# A nanobody against a PqqD family protein, change by change

How does a binder hold a surface that mixes acidic side chains, hydrophobic patches and exposed backbone? A carboxylate needs polar partners once it loses its water, a hydrophobic patch needs a matching shape, and backbone hydrogen bonds need precise alignment. Our target, a PqqD family protein from Bacillota, posed all of these problems at one site.

The target sequence was: MKLKKEFILREIAGEYILVPTGETTLNFNGLITVNELGAFIWNNIEKVNSEEDILKLILDEYEVEENIAREDLNEFLNKLKAAEII

The starting nanobody was: EVQLVESGGGVVQPGGSLRLSCAASGFNFLTNAMYWYRQAAGIERELIALIRISGSTDYVDSVKGRFTISRDNSENTMYLQMNSLRAEDTGLYYCAKQAGFIPLEEKARIWGQGTLVTVSS

Predicted starting complex, target first:
């Protein structure tokens, strides 16, 4: 999936933080805090073509139910869309 | 509504043990890493242990080998087994989770009310 803004993911003291890079520094102020699942989604978002592909990766990586994983995935992606990151 | 409720604190002699619990509700426990913090009087809260979704763990050096974090996903509960307790371990112990996506907000952590641990002879 295509990103509209560039960030790097950092893990600092048990926190996951998206740090703006490149042109994003000109049009986005501050940092974005994400949880562990959010960091996993972020690391795979450019490697896939669809939300369903990410869902499969989550289910392969974690021992979680599909409906729970789909709910959390949709929530995270909607927040990225609202922030115009995707 | 997210709720985190710590319990199991108490007064114990040096060298003793306690087991803390954190009962979680209002969110998908299975898809959240969980954290233990402690706060001694006059000091900022410090992270002491975390447990990931996978069950893998990390500890700060001061508790490594003495404390064990664990989780029971069927009961939505996290634990902290504390052994070989020292006076320096006295403080308020909090469980926490990270909010899933927080742009520019100061409240990235969601906290419980804390449970008091006192290590004294």
């Amino acid at each position: 999936m295509k990103l509209k803004k560039e960030f790097i993911l950092r893990e600092i003291a048990g926190e996951y933080i998206l740090v703006p890079t490149g042109e994003t520094t000109l049009n986005f102020n501050g940092l974005i805090t994400v949880n562990e699942l959010g960091a996993f989604i972020w690391n795979n978002i450019e490697k896939v073509n669809s939300e369903e592909d990410i869902l499969k990766l989550i289910l392969d990586e974690y021992e979680v139910e599909e409906n729970i994983a789909r709910e959390d995935l949709n929530e995270f992606l909607n927040k990225l869309k609202a922030a115009e990151i995707i | 509504e997210v709720q985190l409720v710590e319990s199991g604190g108490g007064v114990v002699q040096p060298g003793g043990s306690l087991r803390l619990s954190c009962a979680a509700s209002g969110f998908n426990f299975l898809t959240n890493a969980m954290y233990w913090y402690r706060q001694a009087a006059g000091i900022e809260r410090e992270l002491i242990a975390l447990i990931r979704i996978s069950g893998s763990t990390d500890y700060v050096d001061s508790v490594k080998g003495r404390f064990t974090i664990s989780r029971d996903n069927s009961e939505n509960t996290m634990y902290l087994q504390m052994n070989s307790l020292r006076a320096e371990d006295t403080g308020l112990y909090y469980c926490a989770k990270q909010a899933g996506f927080i742009p520019l907000e100061e409240k990235a952590r969601i906290w419980g009310q804390g449970t008091l641990v006192t290590v004294s002879s």

Every structure and binding effect here came from computation, and none from measurement. Numbering runs sequentially along each chain, with no antibody scheme. Each variant was made from the best nanobody so far, which we will call the reference, and compared with it.

## N28Y and I102Y

We begin with changes in separate loops. In CDR1, N28 lay against target I68 and D72 and hydrogen-bonded to D72. In CDR3, I102 paired its backbone with that of target T33. Modeled together, the tyrosines appeared to impair binding. No reliable pose emerged, and neither change could be blamed alone.

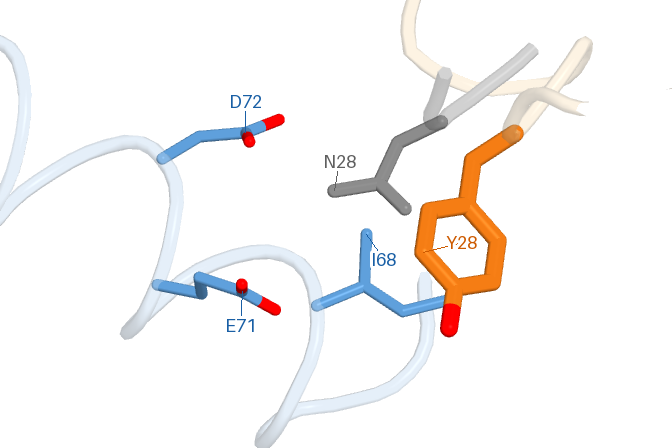
N28Y near target I68, E71 and D72, with the old side chain in gray, the new one in orange and target residues in blue. These views use one predicted model apiece and draw its polar contacts as dashes; only those that persist from model to model count as bonds in the text.

## N32M and L104F

N32 in CDR1 only grazed target N35, while L104 in CDR3 made a backbone hydrogen bond with target L31. Methionine and phenylalanine seemed to hurt predicted binding. The variant's placement was uncertain, so crowding by either larger side chain remained only a possibility.

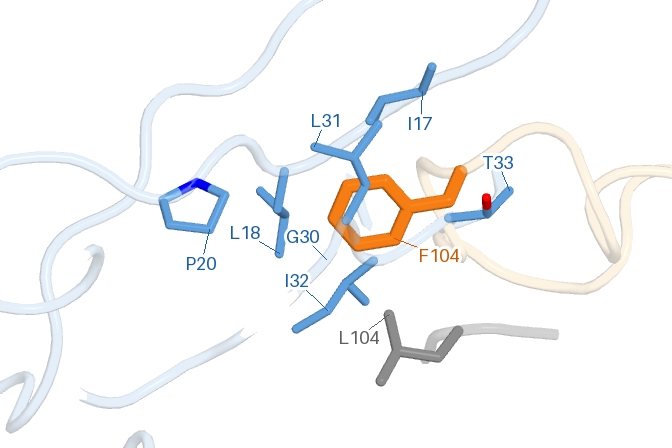
L104F overlaid on the reference pose, near target L18, P20, L31 and T33.

## T31Y

T31 in CDR1 touched target L37, V64 and D72, with a hydrogen bond to D72. Against the target, the tyrosine variant showed a loss in predicted affinity. It gave no dependable pose; perhaps the ring was too large for the space among those residues.

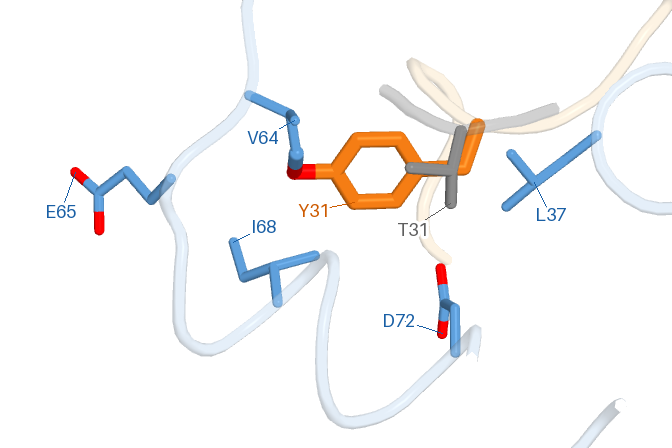
T31Y beside target L37, V64, I68 and D72.

## Q98I

Q98 in CDR3 rested against target E15, T33, V34 and N35 and hydrogen-bonded to the backbone of V34. Compared with the reference, isoleucine was predicted to bind better, and Q98I was carried forward. It touched only E15 and N35, so the contacts alone did not explain the gain. A stiffer, nonpolar side chain may have cost less to bury, or helped shape the loop.

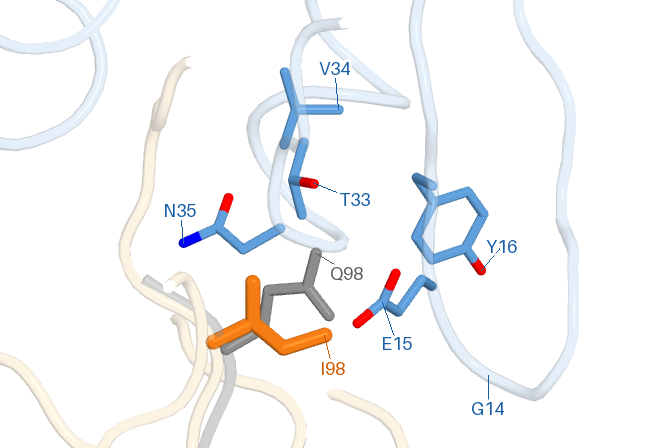
Q98I among target E15, T33, V34 and N35.

## A99L

Next door, A99 made only glancing contact with target V34 and N35. When leucine was modeled there, it appeared to impair binding severely. The complex could not be placed with confidence. Alanine may have suited this position because the loop had little room to spare.

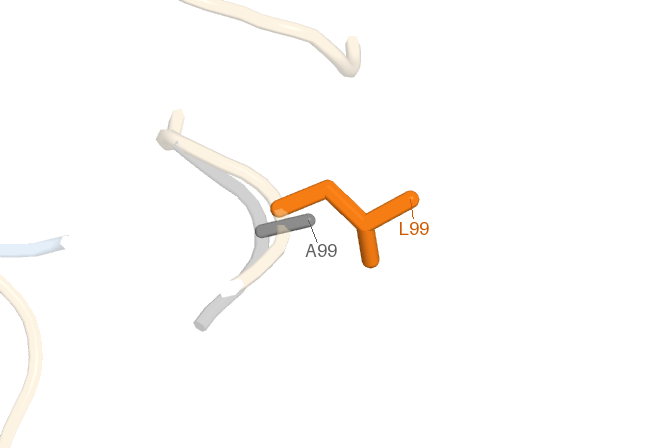
A99L overlaid on the reference pose, with no target residue close enough to draw.

## Y35S and R109Y

Y35 in CDR1 sat against target G14 and hydrogen-bonded to its backbone, while R109 in CDR3 formed a salt bridge with target E15. Serine and tyrosine in their places seemed to hurt predicted binding badly. No trustworthy pose remained. Serine probably lacked the reach and tyrosine lacked the charge, but their effects could not be separated.

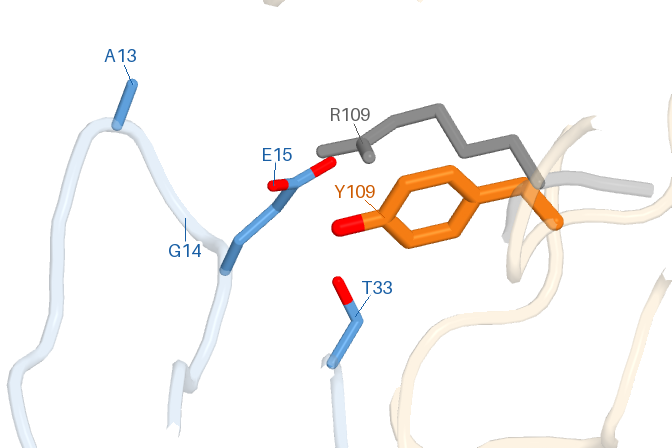
R109Y overlaid on the reference pose, near target A13, G14, E15 and T33.

## Y35H and F101Y

This variant put histidine at Y35, the partner of target G14, and added a hydroxyl to F101 in CDR3, which nestled among target I32, F76, K79, L80 and I85. It showed a large loss in predicted affinity, with no settled pose. Burying a hydroxyl among hydrophobic groups could have been costly, as could shortening residue 35.

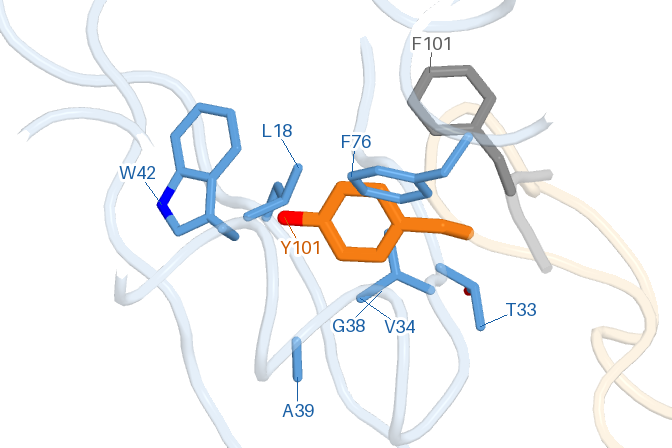
F101Y overlaid on the reference pose, near target V34, W42 and F76.

## N28H and L30S

Back in CDR1, N28 touched target I68 and D72 and, in this reference, hydrogen-bonded to both E71 and D72. L30 merely brushed target V64 and I68. Histidine and serine came out better than the reference in predicted binding, and both joined Q98I.

H28 kept both hydrogen bonds and added packing against E71. S30 stayed at the margin, and binder T31 lost its contact with target L37. Histidine may have fitted the acidic helix more closely, or serine may have suited a peripheral position; no variant isolated either change.

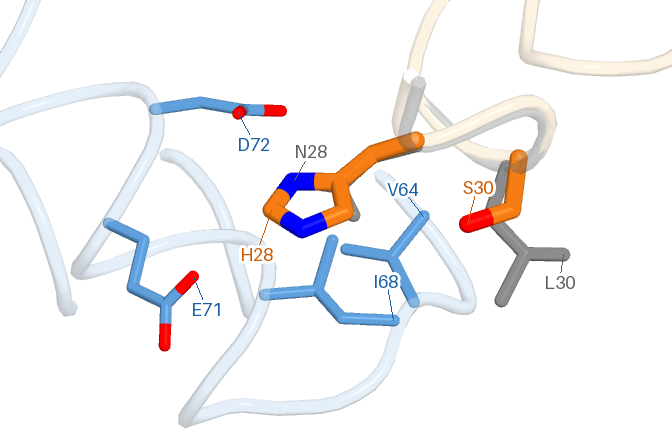
N28H and L30S beside target V64, I68, E71 and D72.

## I53K

I53 in CDR2 packed against target E36, L37 and Y62, and its backbone hydrogen-bonded to E36. Lysine, as modeled, appeared to impair binding greatly, and its pose was unresolved. Despite the nearby glutamate, a charged chain was probably a poor substitute for hydrophobic packing on L37 and Y62.

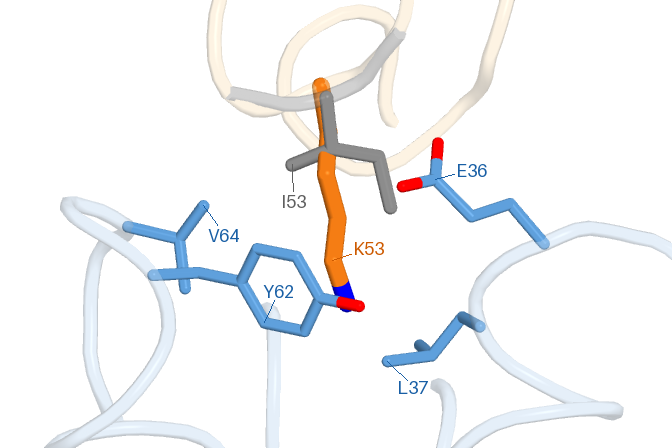
I53K overlaid on the reference pose, near target E36, L37, Y62 and V64.

## I102S

I102 in CDR3 held target T33 through a hydrogen bond between their backbones. Serine seemed to help predicted binding, and the change entered the reference.

The backbone bond persisted. Elsewhere, binder framework residue Y37 gained a hydrogen bond to target E15, while binder Y35 stopped packing against target G14. A small polar residue may have been more comfortable where isoleucine had no target surface to cover, allowing the interface to settle a little differently.

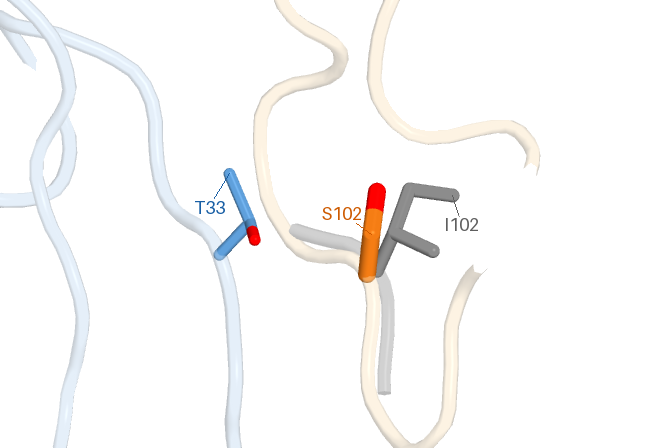
I102S beside target T33.

## I98V

I98 lay against target E15 and N35, and valine shortened it by one carbon. The variant showed a large loss in predicted affinity and had no reliable pose. Since isoleucine outranked both glutamine and valine, the position seemed to need enough nonpolar volume to fill its space.

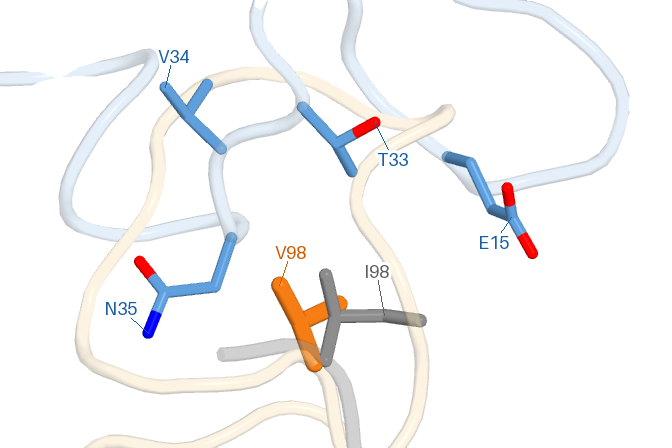
I98V overlaid on the reference pose, near target E15, T33, V34 and N35.

## F101Y and L104M

By now F101 contacted target I32, F76, K79, L80, A83 and I85, and L104 still paired with the backbone of target L31. With tyrosine and methionine, predicted binding was far worse than for the reference, and the geometry was uncertain. Both variants containing F101Y had fared poorly, which cast suspicion on the hydroxyl, although each carried another change.

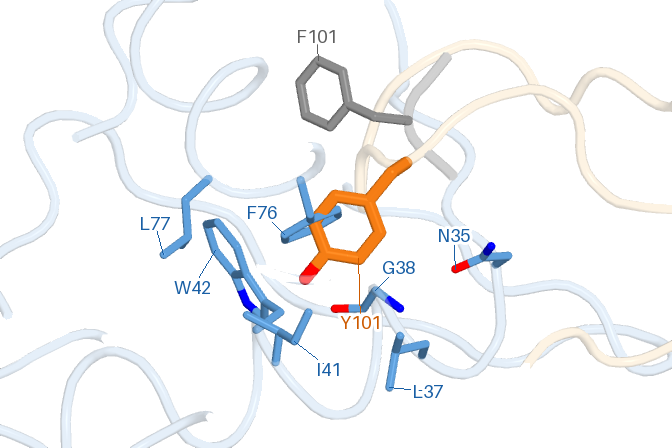
F101Y overlaid on the reference pose, near target L37, I41, W42 and F76.

## A108T

A108 in CDR3 rested against target T33. Threonine was modeled in its place and appeared to impair binding sharply. T108 made no consistent contact with the target. Its branched side chain may not have fitted where a methyl group had allowed a close approach.

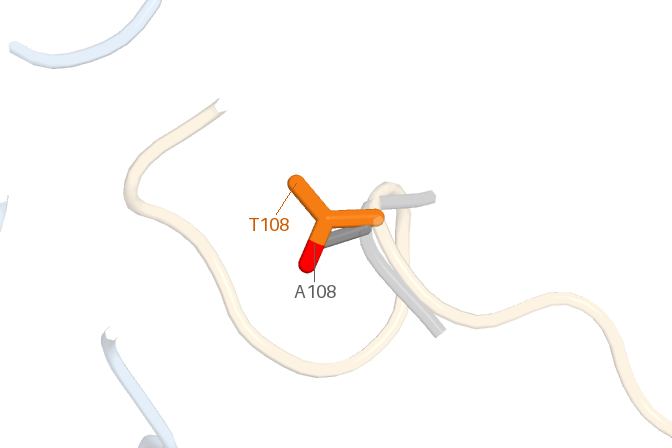
A108T with the reference overlaid on the variant's pose and no target residue close enough to draw.

## H28K

H28 packed against target I68, E71 and D72 and hydrogen-bonded to both acids. Lysine seemed to hurt predicted binding greatly, leaving no convincing pose. Positive charge was apparently insufficient, perhaps because a long, flexible chain could not reproduce the hydrogen-bond geometry of histidine or asparagine.

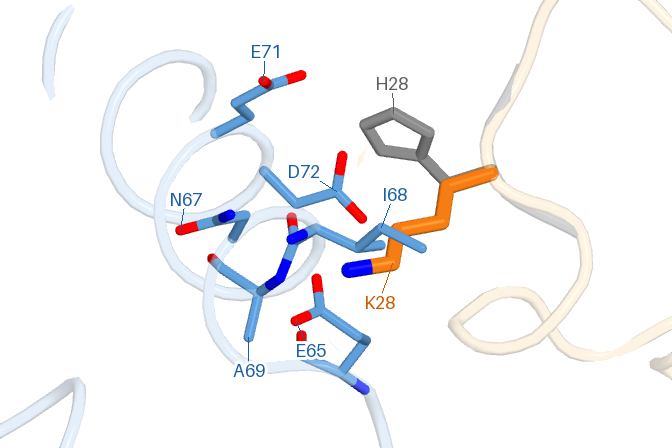
H28K overlaid on the reference pose, near target I68, E71 and D72.

## H28F

Phenylalanine kept a ring at this position but removed the nitrogens that H28 could offer target E71 and D72. The result was a large loss in predicted affinity. The nanobody adopted a different pose, with F28 against target E63 and V64, suggesting that a ring alone could not hold the original site.

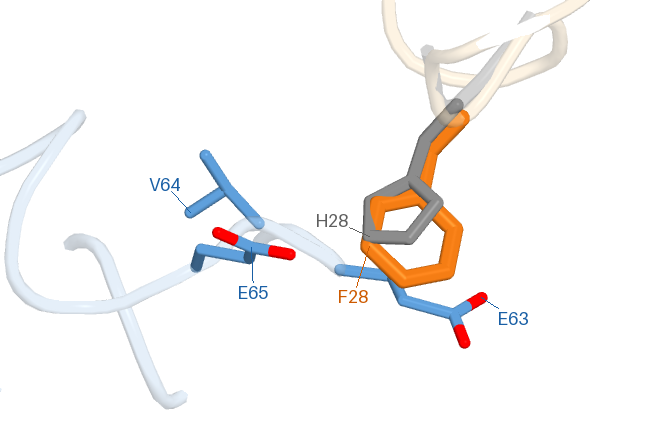
H28F near target E63, V64 and E65, with the reference overlaid on the variant's pose.

## H28Y

Tyrosine offered both a ring and a hydrogen-bond donor where H28 met target I68, E71 and D72. Against the reference, its predicted binding was far worse. The pose again differed, with Y28 on target E63 and V64. Its hydroxyl probably lay too far out to serve as a compact polar side chain had.

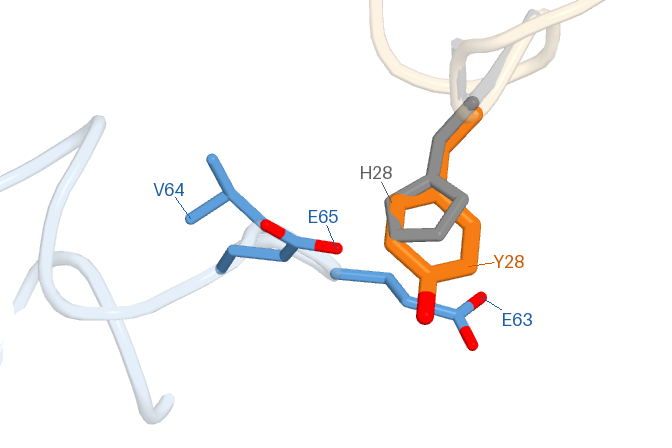
H28Y near target E63, V64 and E65, with the reference overlaid on the variant's pose.

## T31I

In this reference, T31 touched target V64 and hydrogen-bonded to target D72. Modeling isoleucine appeared to leave binding about the same, and threonine stayed. I31 lost the hydrogen bond but packed against target L37, V64, I68, A69 and D72. Broader packing plausibly offset the lost bond, without the bulk of the earlier tyrosine.

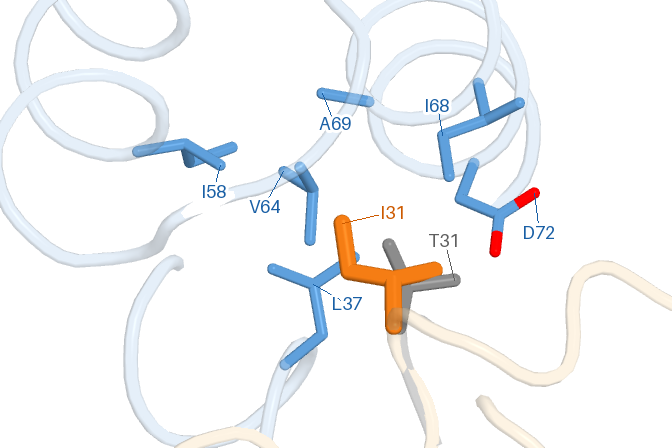
T31I among target L37, V64, I68, A69 and D72.

## Y35M

Y35, still hydrogen-bonded to the backbone of target G14, was now changed on its own. Methionine seemed to hurt predicted binding severely, and no dependable pose emerged. Consistent with the paired serine and histidine variants, this suggested a need for tyrosine's long, rigid reach and terminal hydroxyl.

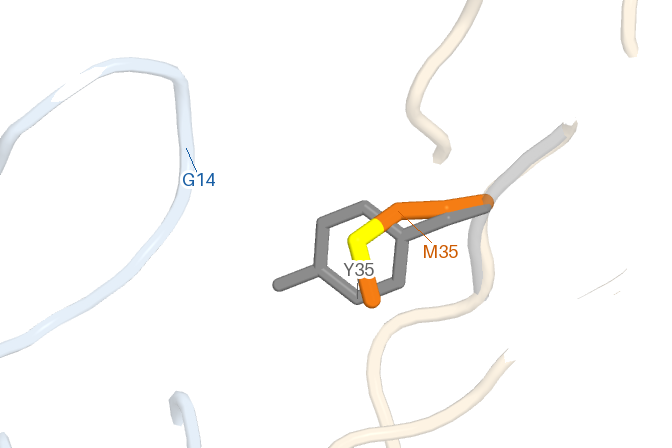
Y35M overlaid on the reference pose, beside target G14.

## F101I and S102N

F101 covered target I32, F76, K79, L80, A83 and I85, while S102 paired with the backbone of target T33. With isoleucine and asparagine there, the variant showed a large loss in predicted affinity.

I101 touched only target V34 and F76. N102 lay against target K79 without the backbone bond, and binder Y37 lost its bond to target E15. The loop seemed to have slipped from its seat, though either change could have caused that.

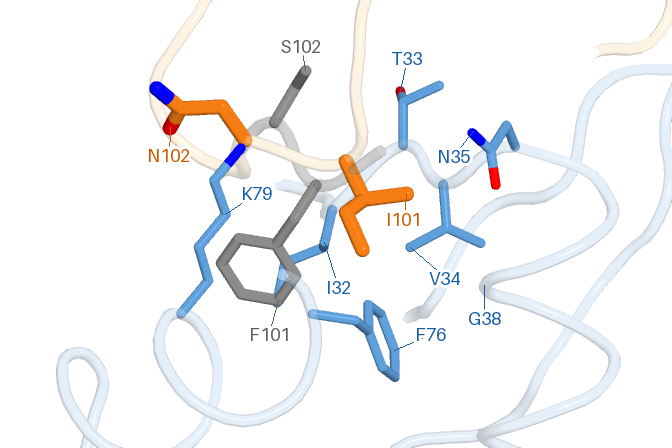
F101I and S102N near target T33, V34, F76 and K79.

## N28H, L30S, Q98I and I102S together

The best design overall carried these four changes. Its predicted binding was far better than that of the starting nanobody, and its interface was modeled with confidence.

Its sequence was: EVQLVESGGGVVQPGGSLRLSCAASGFHFSTNAMYWYRQAAGIERELIALIRISGSTDYVDSVKGRFTISRDNSENTMYLQMNSLRAEDTGLYYCAKIAGFSPLEEKARIWGQGTLVTVSS

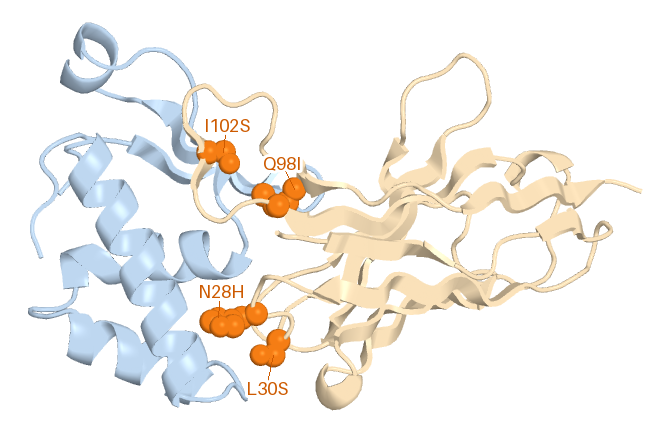
The whole final complex, with the target in pale blue, the binder in pale orange and side chains that differ from the start as orange spheres.

So what did this target want? In CDR3, the predictions favored backbone pairing from binder G100, S102 and L104 to target N35, T33 and L31, respectively, with phenylalanine at 101 on the hydrophobic patch around target F76 and L80. They favored isoleucine at 98, serine over isoleucine at 102, and small alanines at 99 and 108.

Around that core, the preferred design met target E71 and D72 with a compact polar residue at 28, best as histidine alongside S30, while position 31 accepted threonine or isoleucine. It kept hydrophobic I53 against target L37 and Y62, Y35 bonded to the backbone of target G14, and Y37 and R109 engaged with target E15.

The predictions argued against large aromatics at binder positions 28 and 31, extra bulk at 99 or 108, trimming I98 and replacing Y35. Less directly, through paired changes, they argued against altering F101, L104 or R109. They also disfavored lysine at 28 or 53: even beside the target's acids, fit appeared to matter more than opposite charge.